The target is a DUF779 domain-containing protein from Actinomycetes, possibly a single domain of it.

Target sequence: MTRSLPADVLDVLDTVLRRDNPVHRALRRQVPHLKICNRCACGCGTAFFELDTTAVERVASAGSRTVVAADAQLYTDEGECVGEVLVFTHDGYLSWLEVCSLSDEVEVTLSAARRWLQSNMDADN

Starting minibinder sequence: QPPRGQRVVKQFEAENYKFKAIFHDGKYFVNVFSLNKNGLLDLLEVVEVEEEEIDEVLLEKAREAFQ

Folding the sequences together gives this model.
Amino acid sequence: MTRSLPADVLDVLDTVLRRDNPVHRALRRQVPHLKICNRCACGCGTAFFELDTTAVERVASAGSRTVVAADAQLYTDEGECVGEVLVFTHDGYLSWLEVCSLSDEVEVTLSAARRWLQSNMDADN
Amino acid sequence: QPPRGQRVVKQFEAENYKFKAIFHDGKYFVNVFSLNKNGLLDLLEVVEVEEEEIDEVLLEKAREAFQ
Repeated sequence: MTRSLPADVLDVLDTVLRRDNPVHRALRRQVPHLKICNRCACGCGTAFFELDTTAVERVASAGSRTVVAADAQLYTDEGECVGEVLVFTHDGYLSWLEVCSLSDEVEVTLSAARRWLQSNMDADN
Repeated sequence: QPPRGQRVVKQFEAENYKFKAIFHDGKYFVNVFSLNKNGLLDLLEVVEVEEEEIDEVLLEKAREAFQ
């Protein structure tokens, strides 16, 4: 029985890792091998991964420490920056997807980030 | 009352470093990042702090980084 990533996690990862560069292309190859080992108890949607490292290669160019391998700022439909998502790697493997709020008033969850990211990034050619 | 999840209380960048003070789950943290040779941010340090210590610790970490 294969465990699928939750849709909010998968869609955000696919969006934030969509750049055409060697690091993001290599990390995208790891995504099908991810499983969720934990989510933040607060309900924000931050997700921690486990990965079978025998099934996929390390991305050495992402570094050997804990690294922010990709990130995006979150803008509402009105253009206000209210948060960010960050993709962390450890030792060249995807490690967790973090959502952070920059706002005291607007709730920023991974589900909300999923919607905002699609709207904000559709302008790319 | 802050929203659910992690909230960035303060942040700034200087030279090749980034500093964030975060509130999460009733606690405050200072995260220290540095820009690596590949243009990505390495997470160097995470320090749990009291709310009253945030400004002092941010300044201390910045001084340490700039030496």

All structures and effects on binding are computed rather than measured, each effect being judged from how a structure prediction model rates the interface.

Round 1 applies p.Arg4Val + p.Leu41Val to the starting binder, and predicted binding is greatly reduced. Loop residue Arg4 forms a salt bridge with target Glu107, which valine can only lean against. In strand 4, Val41 keeps leucine's backbone hydrogen bond and packing with target Val68, so the lost charge pair is the more visible candidate cause. The starting design is retained.

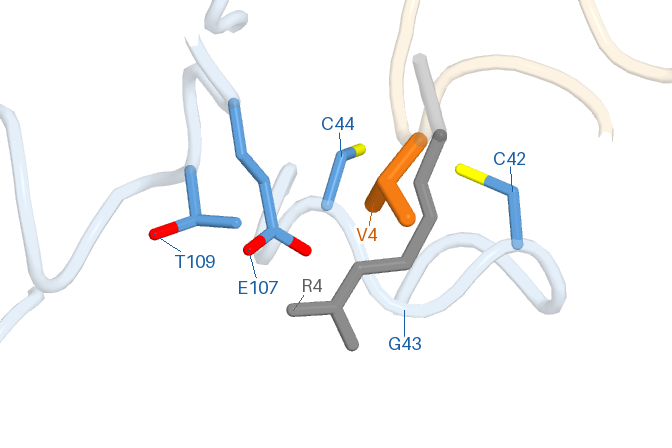
Binder p.Arg4Val, with the old side chain gray, the new one orange, and target residues including Cys42, Cys44 and Glu107 blue. In every panel, a dashed line is a polar contact in that particular model; some don't hold up in repeat predictions, and the text doesn't count them.

In round 2, p.Arg4Trp + p.Val8Thr is predicted to diminish binding. Binder Trp4 gives up the salt bridge and only grazes target Cys42, Glu107 and Val108, suggesting that bulk does not replace charge here. In strand 1, Thr8 preserves valine's backbone hydrogen bond to target Ser101 and its contact with Leu102.

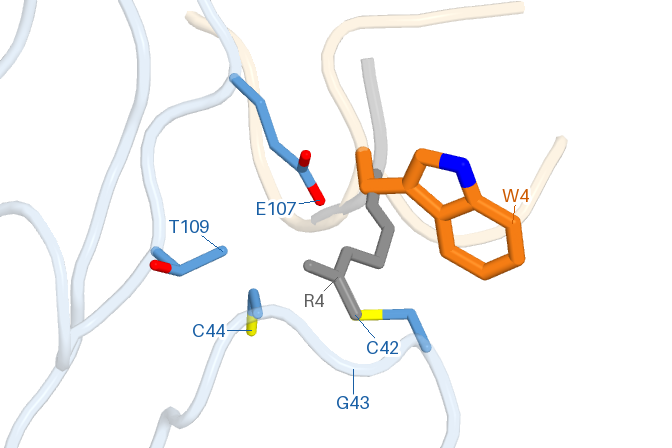
Binder p.Arg4Trp beside target Cys42, Cys44 and Glu107.

Round 3 introduces p.Gln6His + p.Leu40Asp, and the variant is predicted to bind better. In the binder's N-terminal loop, His6 keeps glutamine's contacts with target Glu98, Cys100 and Ser101, while adding packing against Cys44 and a hydrogen bond to Glu98. In strand 4, Asp40 still meets target Val67 but no longer Ala69. The fuller engagement at position 6 plausibly explains the gain, and this becomes the best design so far.

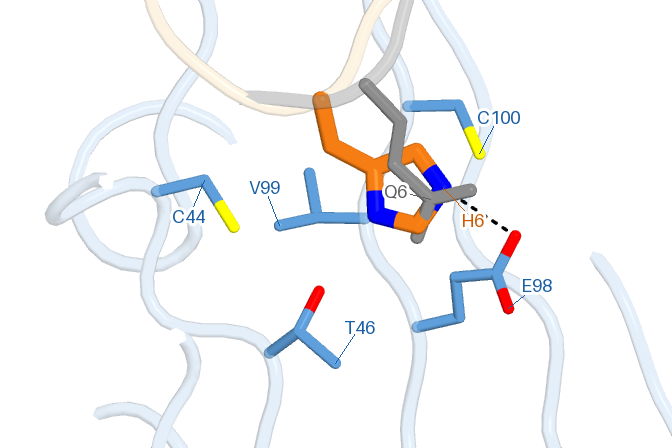
Binder p.Gln6His with target Cys44, Glu98 and Cys100.

Round 4, p.Arg4Asn + p.His6Tyr + p.Gln11Val, is strongly disfavored by the calculation. The replaced residues supply the salt bridge to target Glu107, the hydrogen bond to Glu98 and a marginal contact with Leu102, respectively. The variant cannot be placed reliably on the target, so its new contacts are unknown.

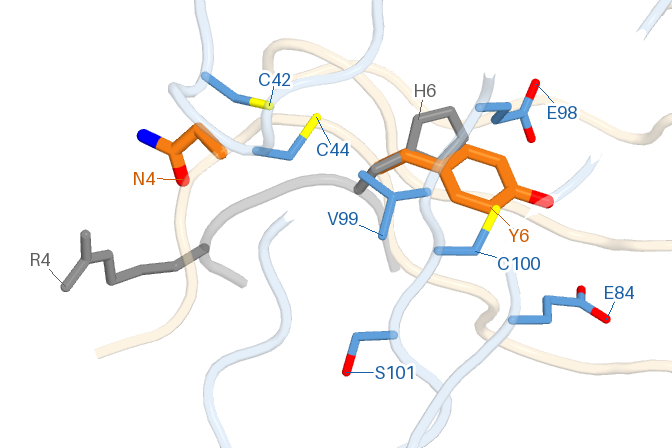
Binder p.His6Tyr + p.Arg4Asn, overlaid on the earlier design's pose, near target Cys42, Cys44 and Glu98.

With p.His6Tyr + p.Lys20Glu + p.Asp25Thr in round 5, predicted binding falls sharply. Binder Lys20, in strand 2, pairs with target Glu84, while loop residue Asp25 skims target Cys40 to Cys42. No dependable complex emerges for the variant. Glutamate may repel Glu84, and Tyr6, shared with round 4, may fit poorly.

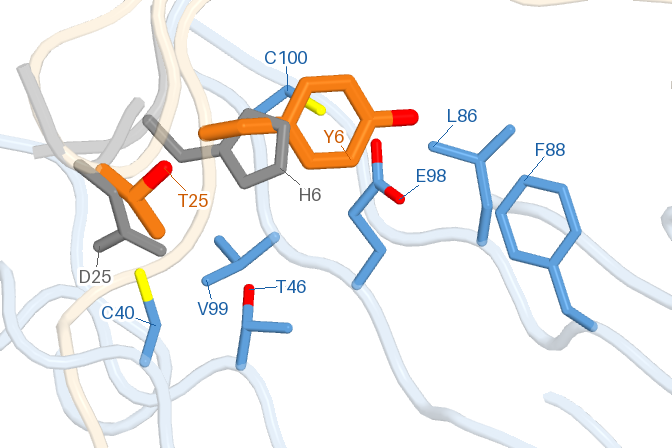
Binder p.His6Tyr + p.Asp25Thr, overlaid on the earlier design's pose, near target Cys40, Phe88 and Glu98.

In round 6, p.His6Arg + p.Asp42Glu is predicted to boost binding. Binder Arg6 retains histidine's packing and backbone bond, and turns the hydrogen bond with target Glu98 into a salt bridge. In strand 4, the longer Glu42 keeps the salt bridge to target Arg65 and also lies against Arg65 and Val67. Both offer reach and complementary charge, so either may contribute. The pair is carried forward.

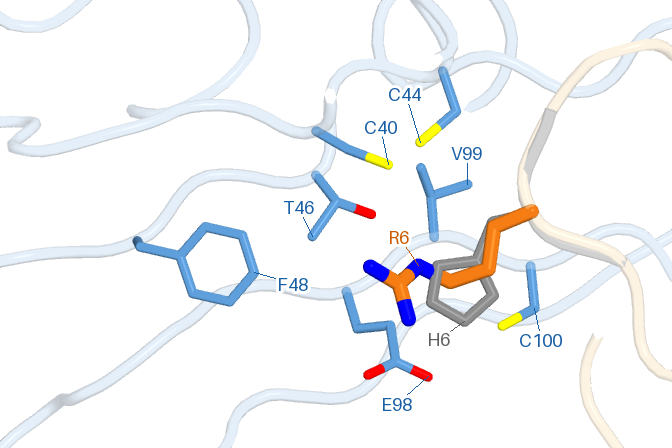
Binder p.His6Arg among target Cys44, Thr46, Glu98 and Cys100.

Round 7 tests p.Arg6Ile + p.Glu42Asp, which is predicted to bind worse. Binder Ile6 still touches target Glu98 and Cys100, but it cannot form a salt bridge and no longer reaches Cys44. Binder Asp42 keeps its charge pair with target Arg65 without the extra packing. Both local gains of round 6 are thus undone.

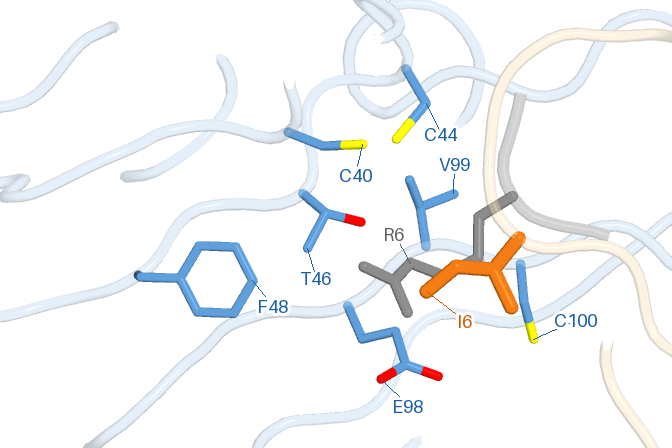
Binder p.Arg6Ile with target Cys44, Glu98 and Cys100.

The calculation heavily disfavors p.Lys20Tyr + p.Ile22Tyr + p.Phe33Tyr in round 8. Binder Tyr20 trades the salt bridge with target Glu84 for a hydrogen bond, and its strand neighbor Tyr22 loses isoleucine's faint contact with target Glu98. In strand 3, Tyr33 rests on target Val68 and Phe88 as phenylalanine does. The missing charge at position 20 is a likely contributor.

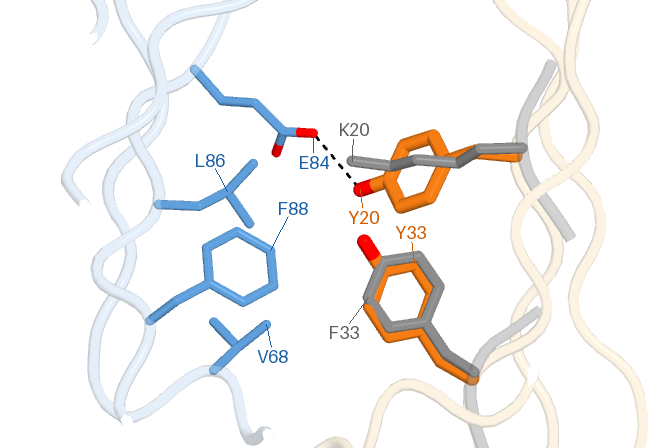
Binder p.Phe33Tyr + p.Lys20Tyr facing target Val68, Glu84, Leu86 and Phe88.

Round 9 combines p.Arg6Glu + p.Leu41Met + p.Leu43Gln, and predicted binding is much reduced. The modelled complex is too uncertain to interpret, but the old contacts suggest reasons. Binder Glu6 would bring like charge to target Glu98, and polar Gln43 replaces a strand 4 leucine seated against target Thr66, Phe88 and Trp96. The effect of binder Met41, at the contact with target Val68, is unclear.

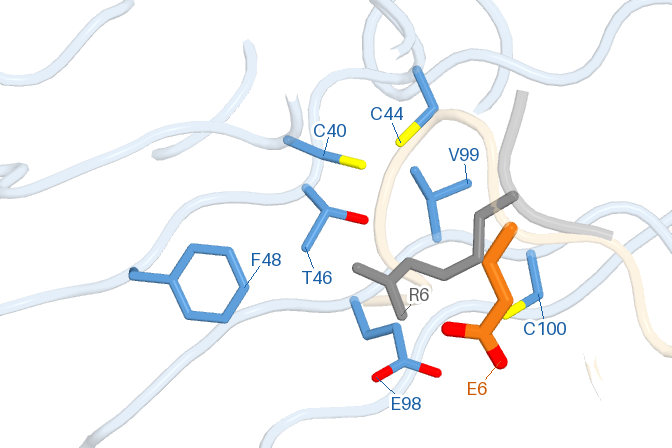
Binder p.Arg6Glu, overlaid on the earlier design's pose, near target Cys44, Glu98 and Cys100.

In round 10, p.Arg6Ile + p.Asp40Ile is predicted to diminish binding. Binder Ile6 again loses the salt bridge to target Glu98 and the contact with Cys44. Binder Ile40 only brushes target Val67 and Val68, whereas aspartate sits against Val67, so the added hydrophobicity brings no closer packing.

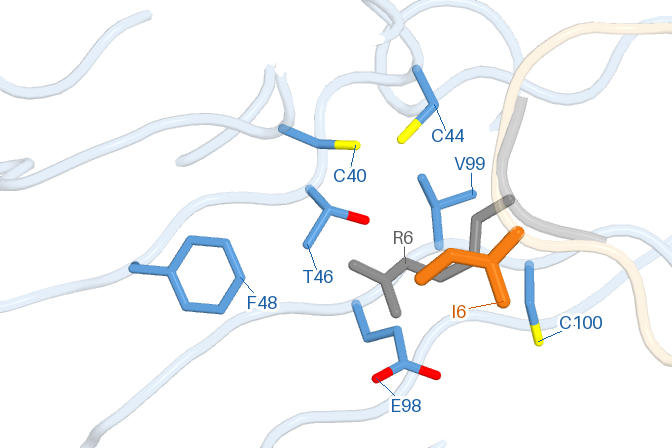
Binder p.Arg6Ile beside target Cys44, Thr46 and Glu98.

Predicted binding is essentially unchanged by p.Arg4Lys + p.Asp40Lys in round 11. In the best design so far, Arg4 only skims target Cys42 and Glu107, and lysine does likewise with the same charge. Binder Lys40 exchanges packing on target Val67 for slight contact with Val68 and Ala69, suggesting that an acid is not required there. Neither substitution is kept.

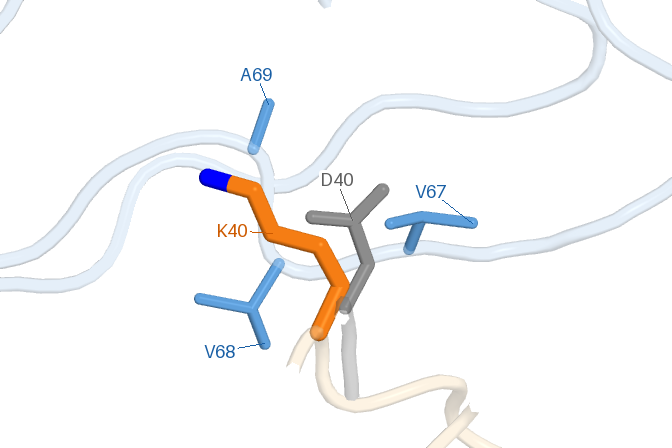
Binder p.Asp40Lys alongside target Val67, Val68 and Ala69.

Round 12, p.Gly5Ile + p.Ile22Arg, is predicted to bind about as well as the best design so far. Where glycine hardly meets target Cys42, loop residue Ile5 packs against target Cys42, Glu107 and Val108. Binder Arg22 gains a salt bridge to target Glu98. Contacts lost by binder Pro3 and Asp25 may offset these additions, and the variant is set aside.

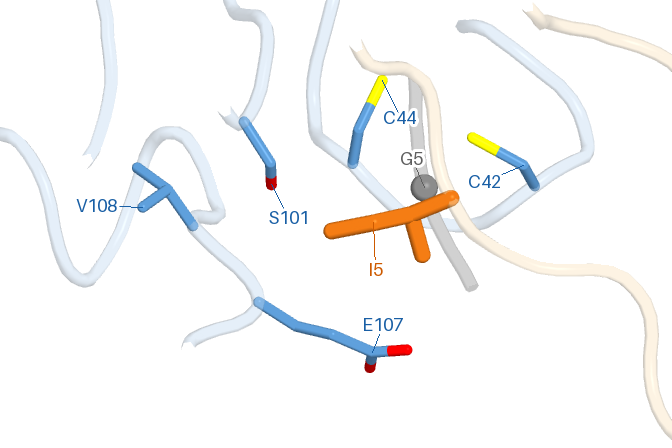
Binder p.Gly5Ile with target Cys42, Glu107 and Val108.

With p.Lys20Ala + p.Glu42Arg, the round 13 variant is predicted to bind far worse. It has no trustworthy placement on the target. Alanine removes the partner of target Glu84, and arginine would put positive charge opposite target Arg65, so disrupted charge pairing is a reasonable inference.

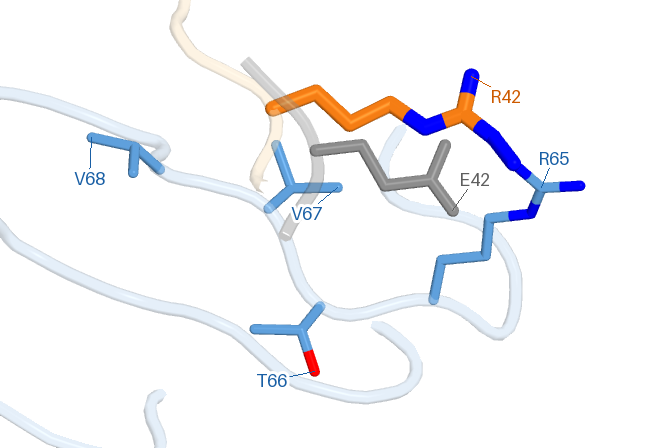
Binder p.Glu42Arg next to target Arg65, Thr66 and Val67.

Round 14 brings p.Gly5Asn + p.Arg7Tyr + p.Leu41Ile and leaves predicted binding about level. Binder Asn5 adds a hydrogen bond to target Glu107 and packing on Cys44. In strand 1, Tyr7 lies against target Ser101, Ser103 and Asp104, which arginine only grazes, while binder Ile41 preserves the contacts with target Val68. Losses at binder Pro3, Val8 and Asp25 may cancel the gains, and nothing is carried forward.

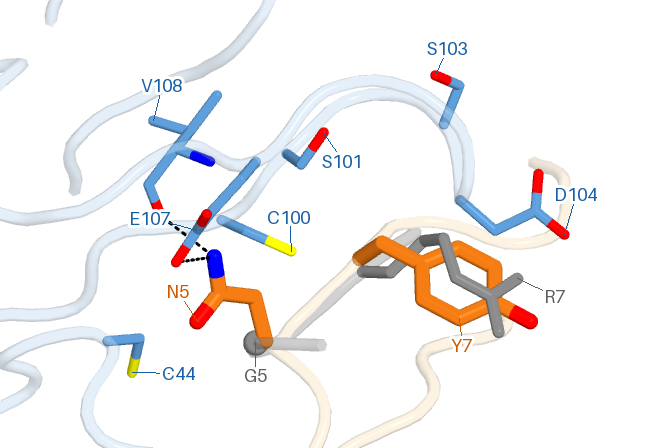
Binder p.Gly5Asn + p.Arg7Tyr near target Cys44, Ser101, Asp104 and Glu107.

In round 15, p.Pro3Asn + p.Lys20Arg + p.Leu41Trp improves predicted binding. Loop residue Pro3 simply rests on target Ser103 and Asp104, whereas asparagine hydrogen-bonds to the backbone of target Ser103 and Val106, pairs main chains with Asp104, and packs against Asp104, Val106 and Glu107. Binder Arg20 keeps the salt bridge to target Glu84, and binder Trp41 keeps the contacts with target Val68. Asparagine offers hydrogen-bond donors that proline lacks, a plausible but unisolated source of the gain. All three substitutions enter the best design so far.

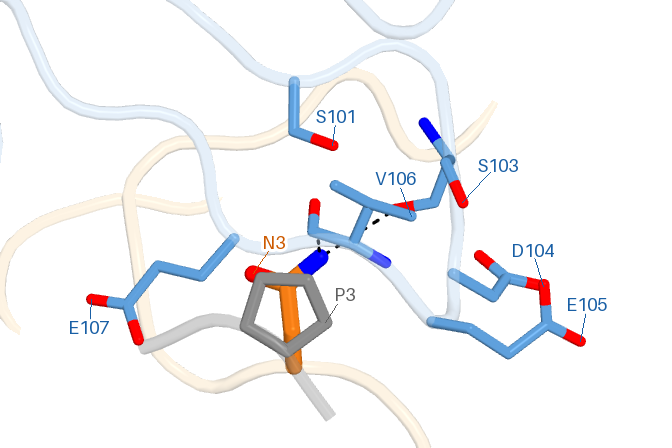
Binder p.Pro3Asn beside target Ser103, Asp104, Val106 and Glu107.

Round 16, p.Arg6Ile + p.Arg7Asn, is disfavored by the calculation. Binder Arg6 by now also hydrogen-bonds to target Thr46, and isoleucine forfeits this along with the Glu98 salt bridge and Cys44 packing. Binder Asn7 loosens the contact with target Ser101. Ile6 has accompanied a decline with three different partner substitutions, which implicates the loss of Arg6.

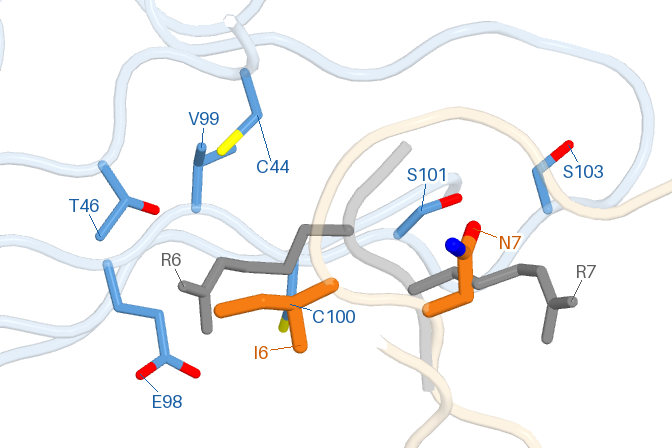
Binder p.Arg6Ile + p.Arg7Asn with target Thr46, Glu98 and Ser101.

In round 17, p.Phe23Val + p.Asp25Met makes little difference to predicted binding. Binder position 23, in strand 2, has no lasting target contact with either side chain. Binder Met25 replaces aspartate's hydrogen bonds to the backbone of target Ala41 and Cys42 with packing on Cys42, apparently an even exchange. The pair is not adopted.

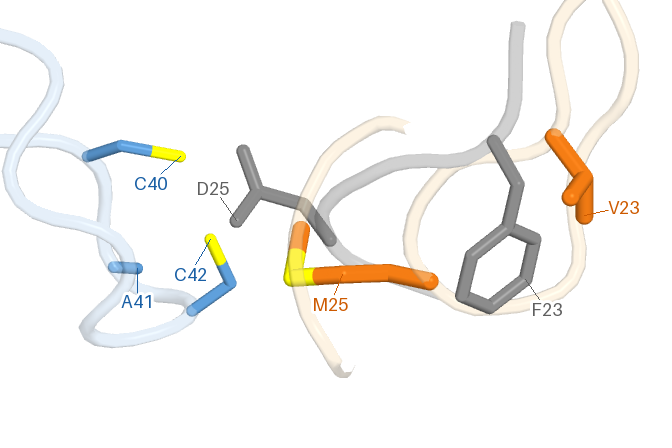
Binder p.Asp25Met + p.Phe23Val with target Cys40, Ala41 and Cys42.

Round 18 tests p.Asp25Gln + p.Glu51Arg, and predicted binding is again about the same. Binder Gln25 likewise swaps those hydrogen bonds for packing on target Cys42, while position 51, in the binder's helix, makes no stable contact before or after. The best design so far stands.

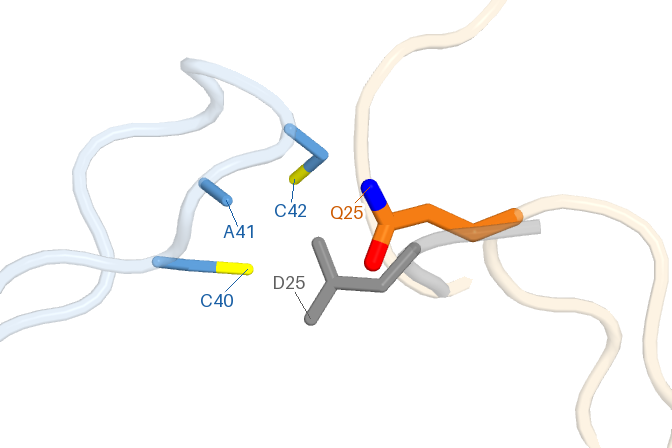
Binder p.Asp25Gln near target Cys40, Ala41 and Cys42.

The overall best design comes from round 15 and carries p.Pro3Asn + p.Gln6Arg + p.Lys20Arg + p.Leu40Asp + p.Leu41Trp + p.Asp42Glu. It is predicted to bind far better than the starting design, and its interface is modelled with confidence.

Final sequence: QPNRGRRVVKQFEAENYKFRAIFHDGKYFVNVFSLNKNGDWELLEVVEVEEEEIDEVLLEKAREAFQ

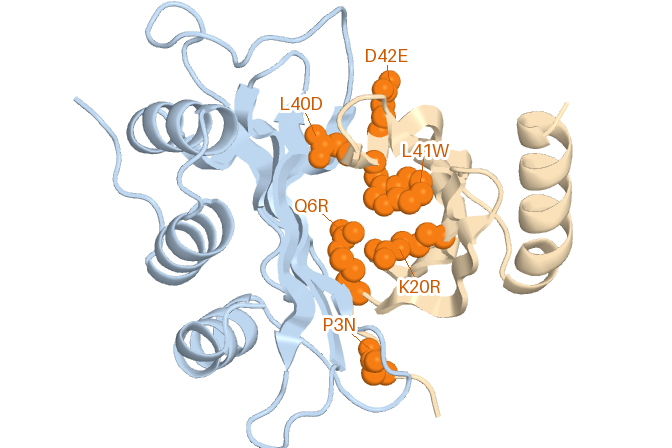
The whole final complex, with the target pale blue, the binder pale orange and side chains that differ from the start as orange spheres.

The predictions favor a binder that pairs its backbone with two target strands and matches the nearby charges, although every substitution is tested alongside others and individual preferences remain inferences. Binder positions 6 and 8 bond to the backbone of target Ser101, and positions 41 and 43 to that of target Val68 and Thr66. The favored side chains are arginine at 6 for target Glu98, lysine or arginine at 20 for target Glu84, an acid at 42 near target Arg65, and a hydrogen-bond donor such as asparagine at 3 for the target's Ser103 to Val106 loop. Binder Phe33 and Leu43 supply hydrophobic cover for target Val68, Phe88 and Trp96.

Binder positions 5, 25, 40 and 41 appear to accept several side chains, and extra contacts alone do not assure better predicted binding. The calculations argue against isoleucine, tyrosine or glutamate at 6, removal of the positive charge at 20 and probably at 4, and, on thinner evidence, arginine at 42 or glutamine at 43.